# Design review: a minibinder against a Paenibacillus ESAT-6-like protein

Target sequence: MATSSEVYDAANQLDRIAGRLQQEADAFNRKRGSIVSAVKDLGDMSVDNDWSKAYSSMRSLVSELNKAVQNARRYGDQLLSQEQAQRRQRA

Starting binder: MREALAAFFQRQINRPEAIVEELRDILDRVPPTDDDSFDDAKERIQELFDALRQAGNSLDRAAEKA

This is the structural model for those sequences.
């Protein structure tokens, strides 16, 4: 169904998105102090906890994407090996 | 003041949401791999949308009461 090249291209797209999400997660987390300060009368409120949970969710998603990229690249390697083995059959 | 604070909070939520929407579109087009990390990624996407919505709701409530 897919060539090794097509699978590598898909893996690279996922990898770029994971990197962008990691960057946004870091920026999101850096704003935590500003958010808490902006609602300082409510600093012990659920805002800090909910913000932290959203940050943790972003990090968890990045981790799963990195795994998906790794697995996609392994699949591409398998396809590439098949393509190369077919070429060797002629030798 | 509350409006400006709410707009600032919403901008902080919108950026990761936009990336996640783009990710969802890519995952719909990526061929299945030979493991279940694709399914795990979909679950994490849903968890992230829920967490971002909850954070947004908490910020809106805080902005109204502060």
């Amino acid at each position: 169904m897919a060539t090794s090249s097509e699978v590598y291209d898909a893996a690279n797209q996922l990898d770029r998105i994971a990197g962008r999400l990691q960057q946004e997660a870091d920026a999101f987390n850096r704003k935590r102090g500003s958010i808490v300060s902006a609602v300082k009368d409510l600093g012990d409120m659920s805002v800090d906890n909910d913000w932290s949970k959203a940050y943790s969710s972003m990090r968890s998603l990045v981790s799963e994407l990195n795994k998906a990229v790794q697995n996609a690249r392994r699949y591409g390697d398998q396809l590439l090996s098949q393509e190369q083995a077919q070429r060797r059959q002629r030798a | 003041m509350r409006e400006a604070l709410a707009a600032f909070f919403q901008r902080q939520i919108n950026r990761p949401e936009a990336i996640v929407e783009e990710l969802r579109d890519i995952l719909d087009r990526v061929p299945p791999t030979d493991d279940d990390s694709f399914d795990d990624a979909k679950e994490r996407i849903q968890e992230l949308f829920d967490a971002l919505r909850q954070a947004g709701n908490s910020l809106d409530r805080a902005a109204e009461k502060a």

The site on this ESAT-6-like protein is a long helical surface, with hydrophobic residues such as Ile17, Ile35, Trp51, Met58 and Leu61 among charged ones such as Arg20, Asp50 and Glu64. The 66-residue binder lays two helices along it, joined by a loop. All structures and binding effects here are computed, not measured in a laboratory. Each variant mutates the incumbent, the best binder so far.

1. Gln12→Gly removes a first-helix side chain that rests on target Trp51. The computed result is tighter binding, and the variant becomes the incumbent. Gly12 only grazes target Phe28 and Lys31, while distant contacts form with target Val7 and Leu42 and some others lapse. Removing bulk may let the binder settle differently.

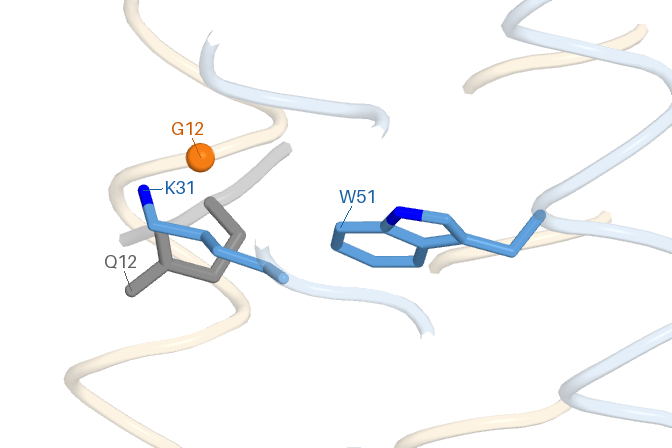
Gln12→Gly beside target Lys31 and Trp51, with the old side chain gray, the new residue orange and target residues blue. Dashes in these pictures mark polar contacts in a single prediction; the text counts only contacts that most of the models share.

2. Ile26→Asp replaces a first-helix residue lying against target Gln13, Leu14 and Ile17. The model says this weakens the interface, so Ile26 stays. The aspartate hydrogen-bonds to Gln13 and still meets Ile17 but loses Leu14. The new bond probably cannot repay the cost of placing a charge against hydrophobic side chains.

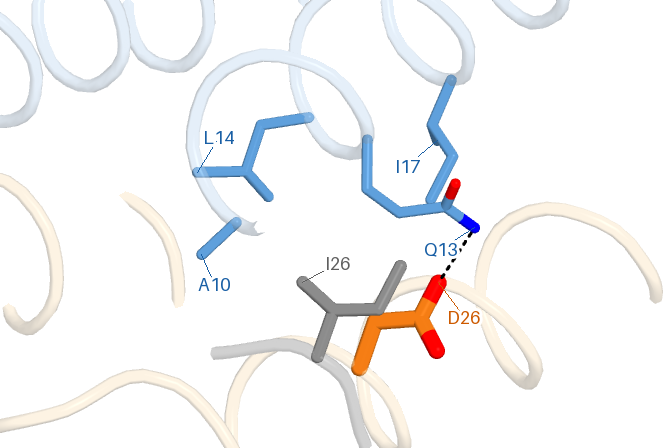
Ile26→Asp with target Ala10, Gln13, Leu14 and Ile17.

3. Pro16→Val, Leu48→Met and Ala55→Gly come together. The old residues touch target Met58, Ser57 and Met58, and Asp50 and Trp51, respectively. Predicted binding worsens sharply, and the incumbent stands. The model finds no reliable placement for the binder. Glycine may loosen the second helix, but no mutation can be singled out.

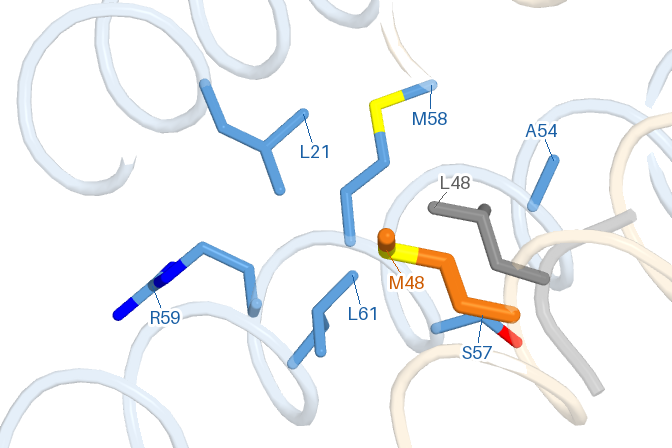
Leu48→Met, overlaid on the incumbent's pose, with target Ser57, Met58 and neighbors.

4. Ala55→Pro alone alters the second-helix residue facing target Asp50 and Trp51. Computed binding is far weaker, and alanine is retained. No dependable complex emerges. Proline lacks the backbone amide hydrogen a helix needs, so it plausibly distorts this stretch.

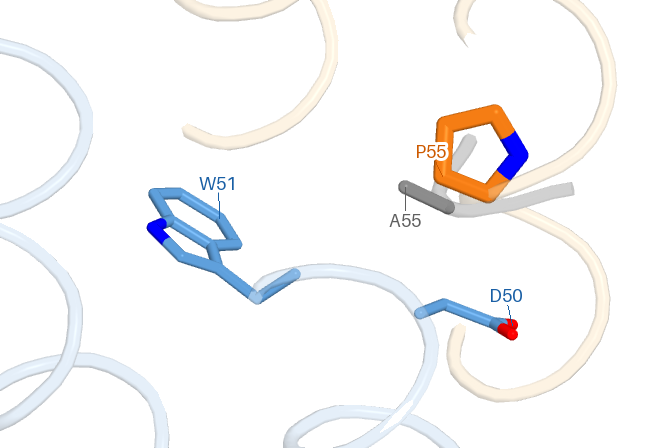
Ala55→Pro with target Asp50 and Trp51.

5. Leu5→Ile and Lys65→Arg sit at opposite ends of the chain, where the leucine touches target Ala38 and the lysine forms a salt bridge with target Asp44. The model says the pair greatly strengthens the interface, and both carry forward. Ile5 merely brushes Ala38, and Arg65 keeps the same bridge. These contacts do not explain so large a gain.

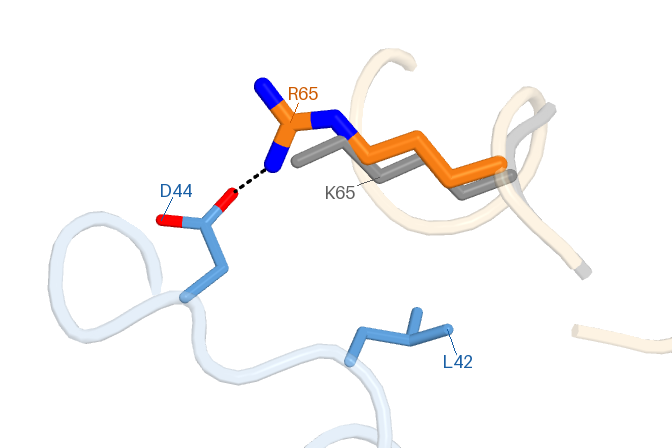
Lys65→Arg with target Leu42 and Asp44.

6. Met1→Ser, Phe9→Ala, Ile13→Val and Gln54→Asn all shorten side chains. Met1 grazes target Val39; Phe9 lies against target Lys31, Ser34, Ile35 and Trp51; Ile13 meets target Trp51; and Gln54 meets target Asp50. Binding is predicted to worsen greatly, and none is kept. Ser1 and Ala9 make no lasting contact, Val13 retains Trp51, and Asn54 hardly reaches Asp50. Losing the aromatic ring is a likely cause, though it is not tested alone.

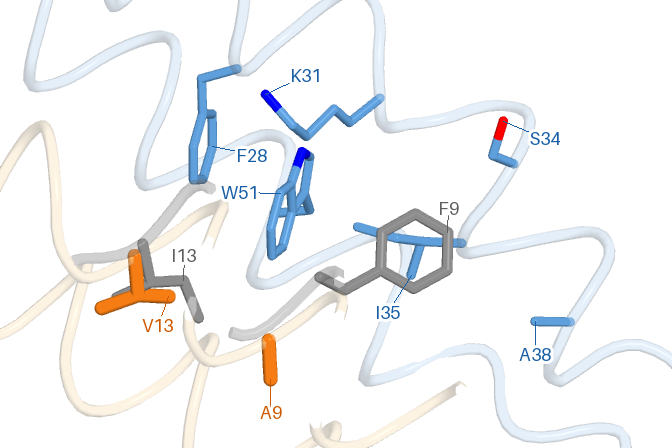
Phe9→Ala and Ile13→Val with target Lys31, Ser34, Ile35, Trp51 and neighbors.

7. Phe8→Asp, Arg24→Leu, Asp34→Pro and Ala66→Leu are combined. Phe8 rests on target Lys31 and Ala66 skims target Leu42; the other two have no stable partner. The computation gives tighter binding, making this the incumbent. Asp8 forms a salt bridge with Lys31, loop residue Pro34 meets target Tyr75, and Leu66 sits firmly against Leu42. Charge pairing and added nonpolar contact may both contribute.

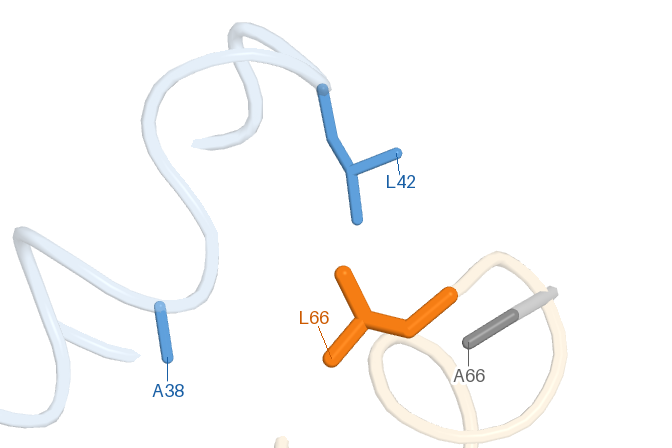
Ala66→Leu with target Ala38 and Leu42.

8. Phe9→Tyr, Ile13→His, Ala41→Asn and Ala62→Leu span both helices. Phe9 touches target Ser34, Ile35 and Ala38, and Ile13 target Trp51. Ala41 lightly contacts target Leu61, Glu64 and Leu65, as Ala62 does target Val39, Leu42 and Val47. The model says the set severely weakens the interface, and it is dropped. No trustworthy pose remains to inspect, but adding polar groups to a largely hydrophobic face may be costly.

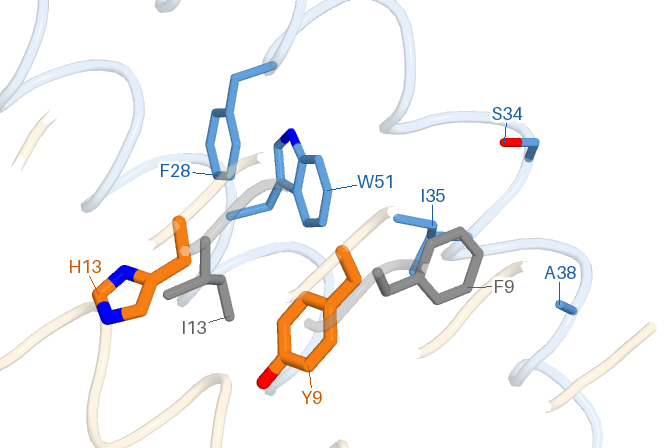
Phe9→Tyr and Ile13→His with target Phe28, Ser34, Ile35, Ala38 and Trp51.

9. Phe9→Arg accompanies Pro16→Ile, Gln54→His and Ser58→Asn. Phe9 occupies the target's Ile35 patch, Pro16 touches target Met58, and Gln54 grazes target Asp50. Ser58 hydrogen-bonds to that aspartate and touches target Ser46 and Val47. Predicted binding falls steeply, leaving the incumbent in place. Ile16 and His54 add packing and Asn58 keeps the hydrogen bond, but Arg9, despite bonding to target Ser34, lies close to target Lys31. Repulsion between those positive charges may be part of the loss.

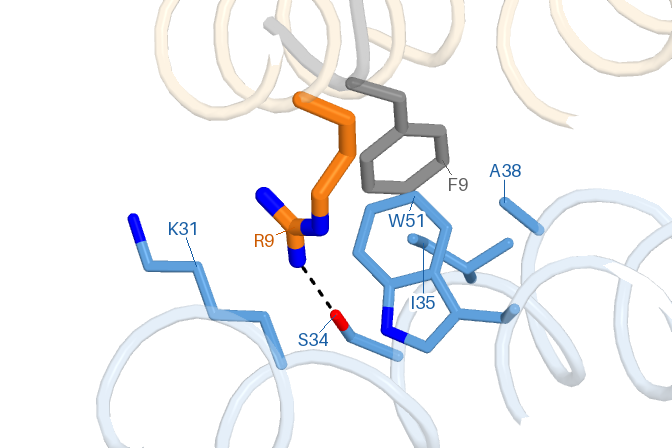
Phe9→Arg with target Lys31, Ser34, Ile35, Ala38 and Trp51.

10. Ile5→Lys, Thr33→Met and Ala41→Leu come next. Ile5 brushes target Ala38, Thr33 in the loop rests on target Tyr75, and Ala41 just reaches target Leu61, Glu64 and Leu65. Computed binding is tighter, and all three are adopted. Lys5 has no persistent contact, Met33 spans target Ala72 and Tyr75, and Leu41 nestles against target Glu64, Leu65 and Ala68. The larger nonpolar side chains probably fill spare room.

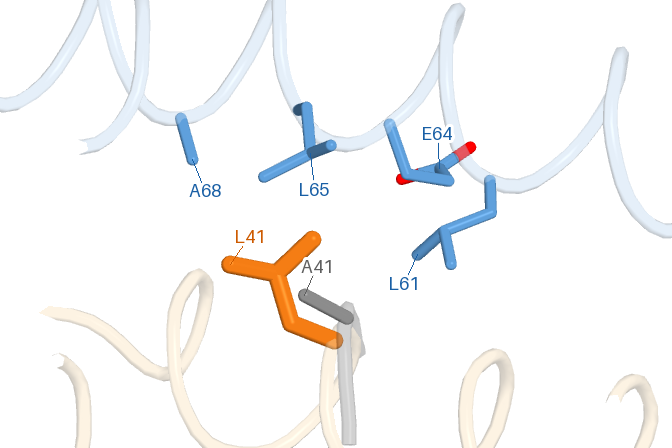
Ala41→Leu with target Leu61, Glu64, Leu65 and Ala68.

11. Arg44→Lys changes a second-helix residue lying across target Leu61 and Glu64. The model says the interface is about as strong as before, so the incumbent remains. Lysine gives up Leu61, keeps Glu64 and hydrogen-bonds to target Ser60, apparently an even trade.

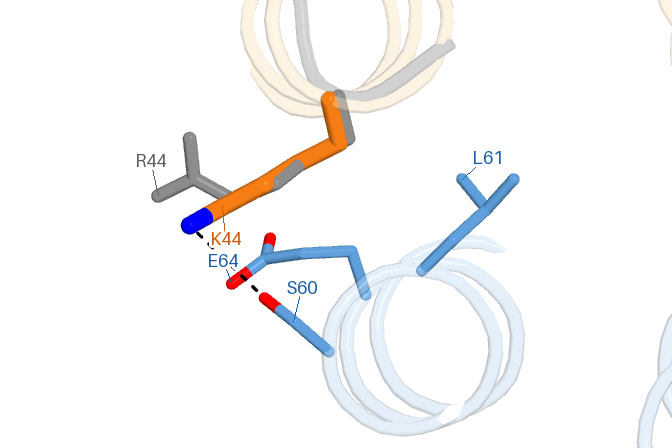
Arg44→Lys with target Ser60, Leu61 and Glu64.

12. Ile13→Phe, Leu27→Gln and Ala55→Pro replace, respectively, a contact with target Trp51, a faint one with target Leu14, and packing against target Asp50 and Trp51. Binding is expected to worsen greatly, and the variant is set aside. Phe13 adds target Phe28, Gln27 disengages, and Pro55 keeps alanine's partners, while packing is lost elsewhere on both helices. Proline is the leading suspect, given its effect alone in variant 4.

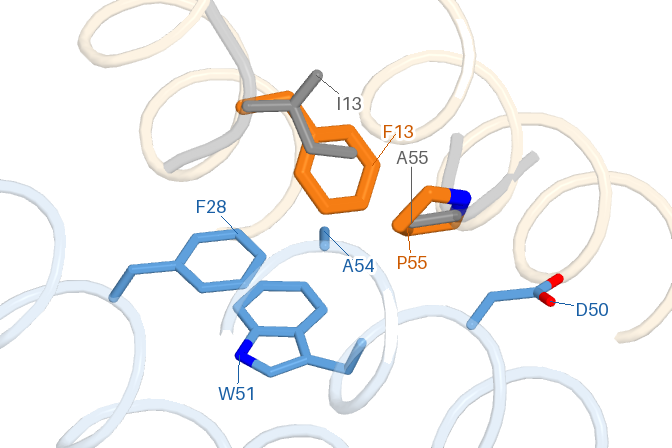
Ala55→Pro and Ile13→Phe with target Phe28, Asp50, Trp51 and Ala54.

13. Ala6→Leu, Pro32→Arg, Arg44→Tyr and Gln46→Arg are made together. Pro32 skims target Tyr75 and Arg44 touches target Leu61 and Glu64; the others lack stable contacts. The computed outcome is tighter binding, and this becomes the incumbent. Tyr44 adds target Ser60, while the other three positions gain nothing directly. Binder Phe9, Met33 and Phe38 pick up target Lys31, Asn71 and Ala10, respectively, so the benefit may come from a small overall shift.

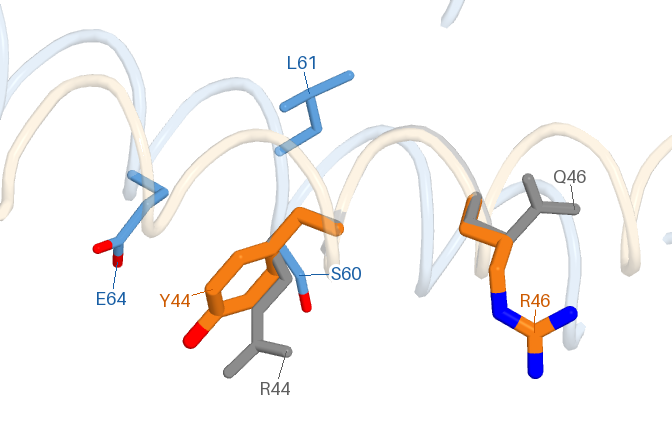
Arg44→Tyr and Gln46→Arg with target Ser60, Leu61 and Glu64.

14. Gly12→Ala, Ile13→Phe, Leu41→Ile and Glu47→Gly alter both helices. Gly12 grazes target Phe28 and Lys31, Ile13 meets target Trp51, Leu41 meets target Glu64 and Leu65, and Glu47 brushes target Ser57. The model says the interface weakens, and none carries forward. Ala12, Phe13 and Ile41 all gain packing and Gly47 still brushes Ser57, but binder Ala55 loses Trp51. Crowding around that tryptophan, or a helix loosened by Gly47, could outweigh the additions.

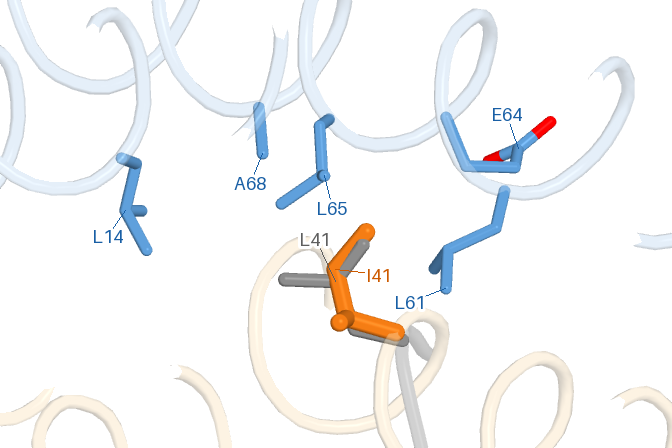
Leu41→Ile with target Leu14, Leu61, Glu64, Leu65 and Ala68.

15. Ile26→Leu joins Phe38→Thr, Lys42→Gln and Arg65→Ala. Ile26 touches target Gln13 and Ile17; Phe38 spans target Ala10, Leu14, Ala68 and Ala72; Lys42 has no regular partner; and Arg65 engages target Leu42 and Asp44. Predicted binding roughly holds, and the incumbent stays. Leu26 adds Leu14, Thr38 and Gln42 make no lasting contact, and Ala65 loses the salt bridge. Either the lost contacts matter little or the gains offset them.

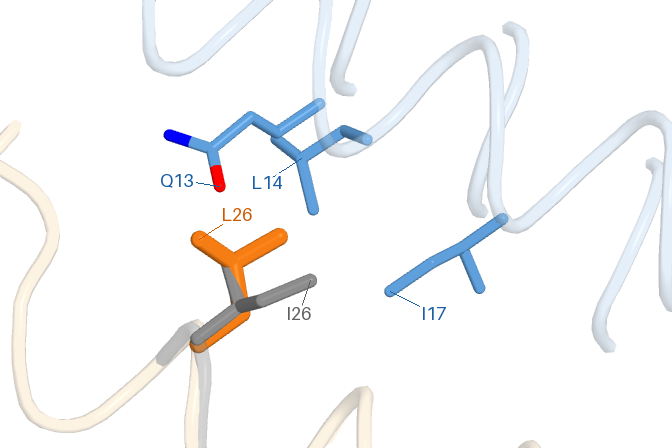
Ile26→Leu with target Gln13, Leu14 and Ile17.

16. Asp40→Glu, Tyr44→Lys, Glu47→Val and Leu48→Met all lie on the second helix. Asp40 sits near the like-charged target Glu64; Tyr44 covers target Ser60, Leu61 and Glu64; Glu47 skims target Ser57; and Leu48 touches target Ser57 and Met58. Computed binding is essentially unaltered, so the incumbent is retained. Glu40 remains near Glu64, and Val47 still skims Ser57. Lys44 gains a hydrogen bond to Ser60, while Met48 keeps its packing but loses a backbone hydrogen bond with Ser57. Largely preserved packing may explain the tie.

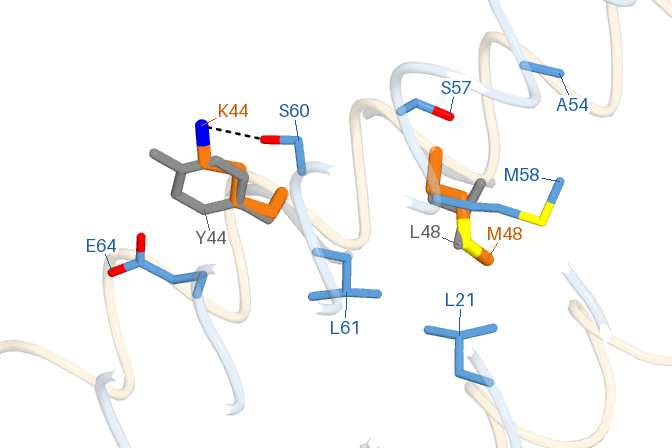
Tyr44→Lys and Leu48→Met with target Ser57, Met58, Ser60, Leu61, Glu64 and neighbors.

The best design overall is variant 13, which has a confidently modelled interface and is predicted to bind far better than the start.

Final binder: MREAKLADFQRGINRPEAIVEELLDILDRVPRMPDDSFDDLKEYIRELFDALRQAGNSLDRAAERL

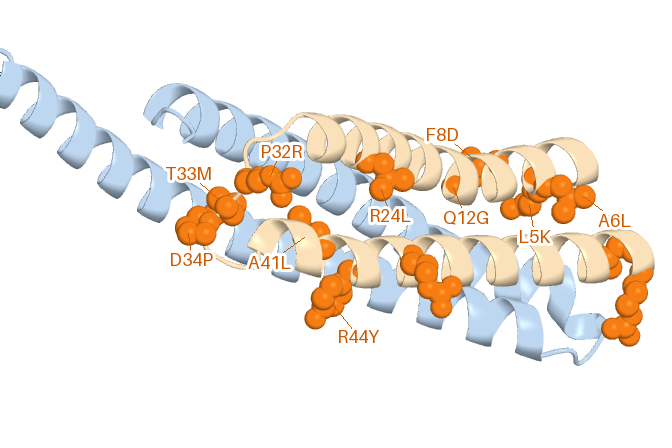
The final complex, with the target pale blue, the binder pale orange and side chains that differ from the start as orange spheres.

The predictions favor two intact helices with a mostly hydrophobic face. On the first, binder Phe9 covers target Ile35, Ile13 meets target Trp51, Pro16 meets target Met58, and Ile19, Leu23 and Ile26 surround target Ile17. On the second, Leu41 meets target Leu65, Leu48 target Met58, and Ala55 target Trp51. Single mutations support glycine over glutamine at binder position 12, a nonpolar residue over aspartate at 26, and alanine over proline at 55.

At the edges, the favored designs place an acid at position 8 beside target Lys31, nonpolar residues at 33 and 34 against target Tyr75, and leucine at 66 against target Leu42. These, like Leu41, arrive in groups and share their credit. Position 44 accepts arginine, lysine or tyrosine, and neither Phe38 nor the Arg65 salt bridge appears indispensable.

The predictions argue most directly against proline at 55 and an acid at 26. Every variant replacing Phe9, Pro16 or Ile13 also fares worse, though always alongside other mutations, so those residues are best kept until tested singly.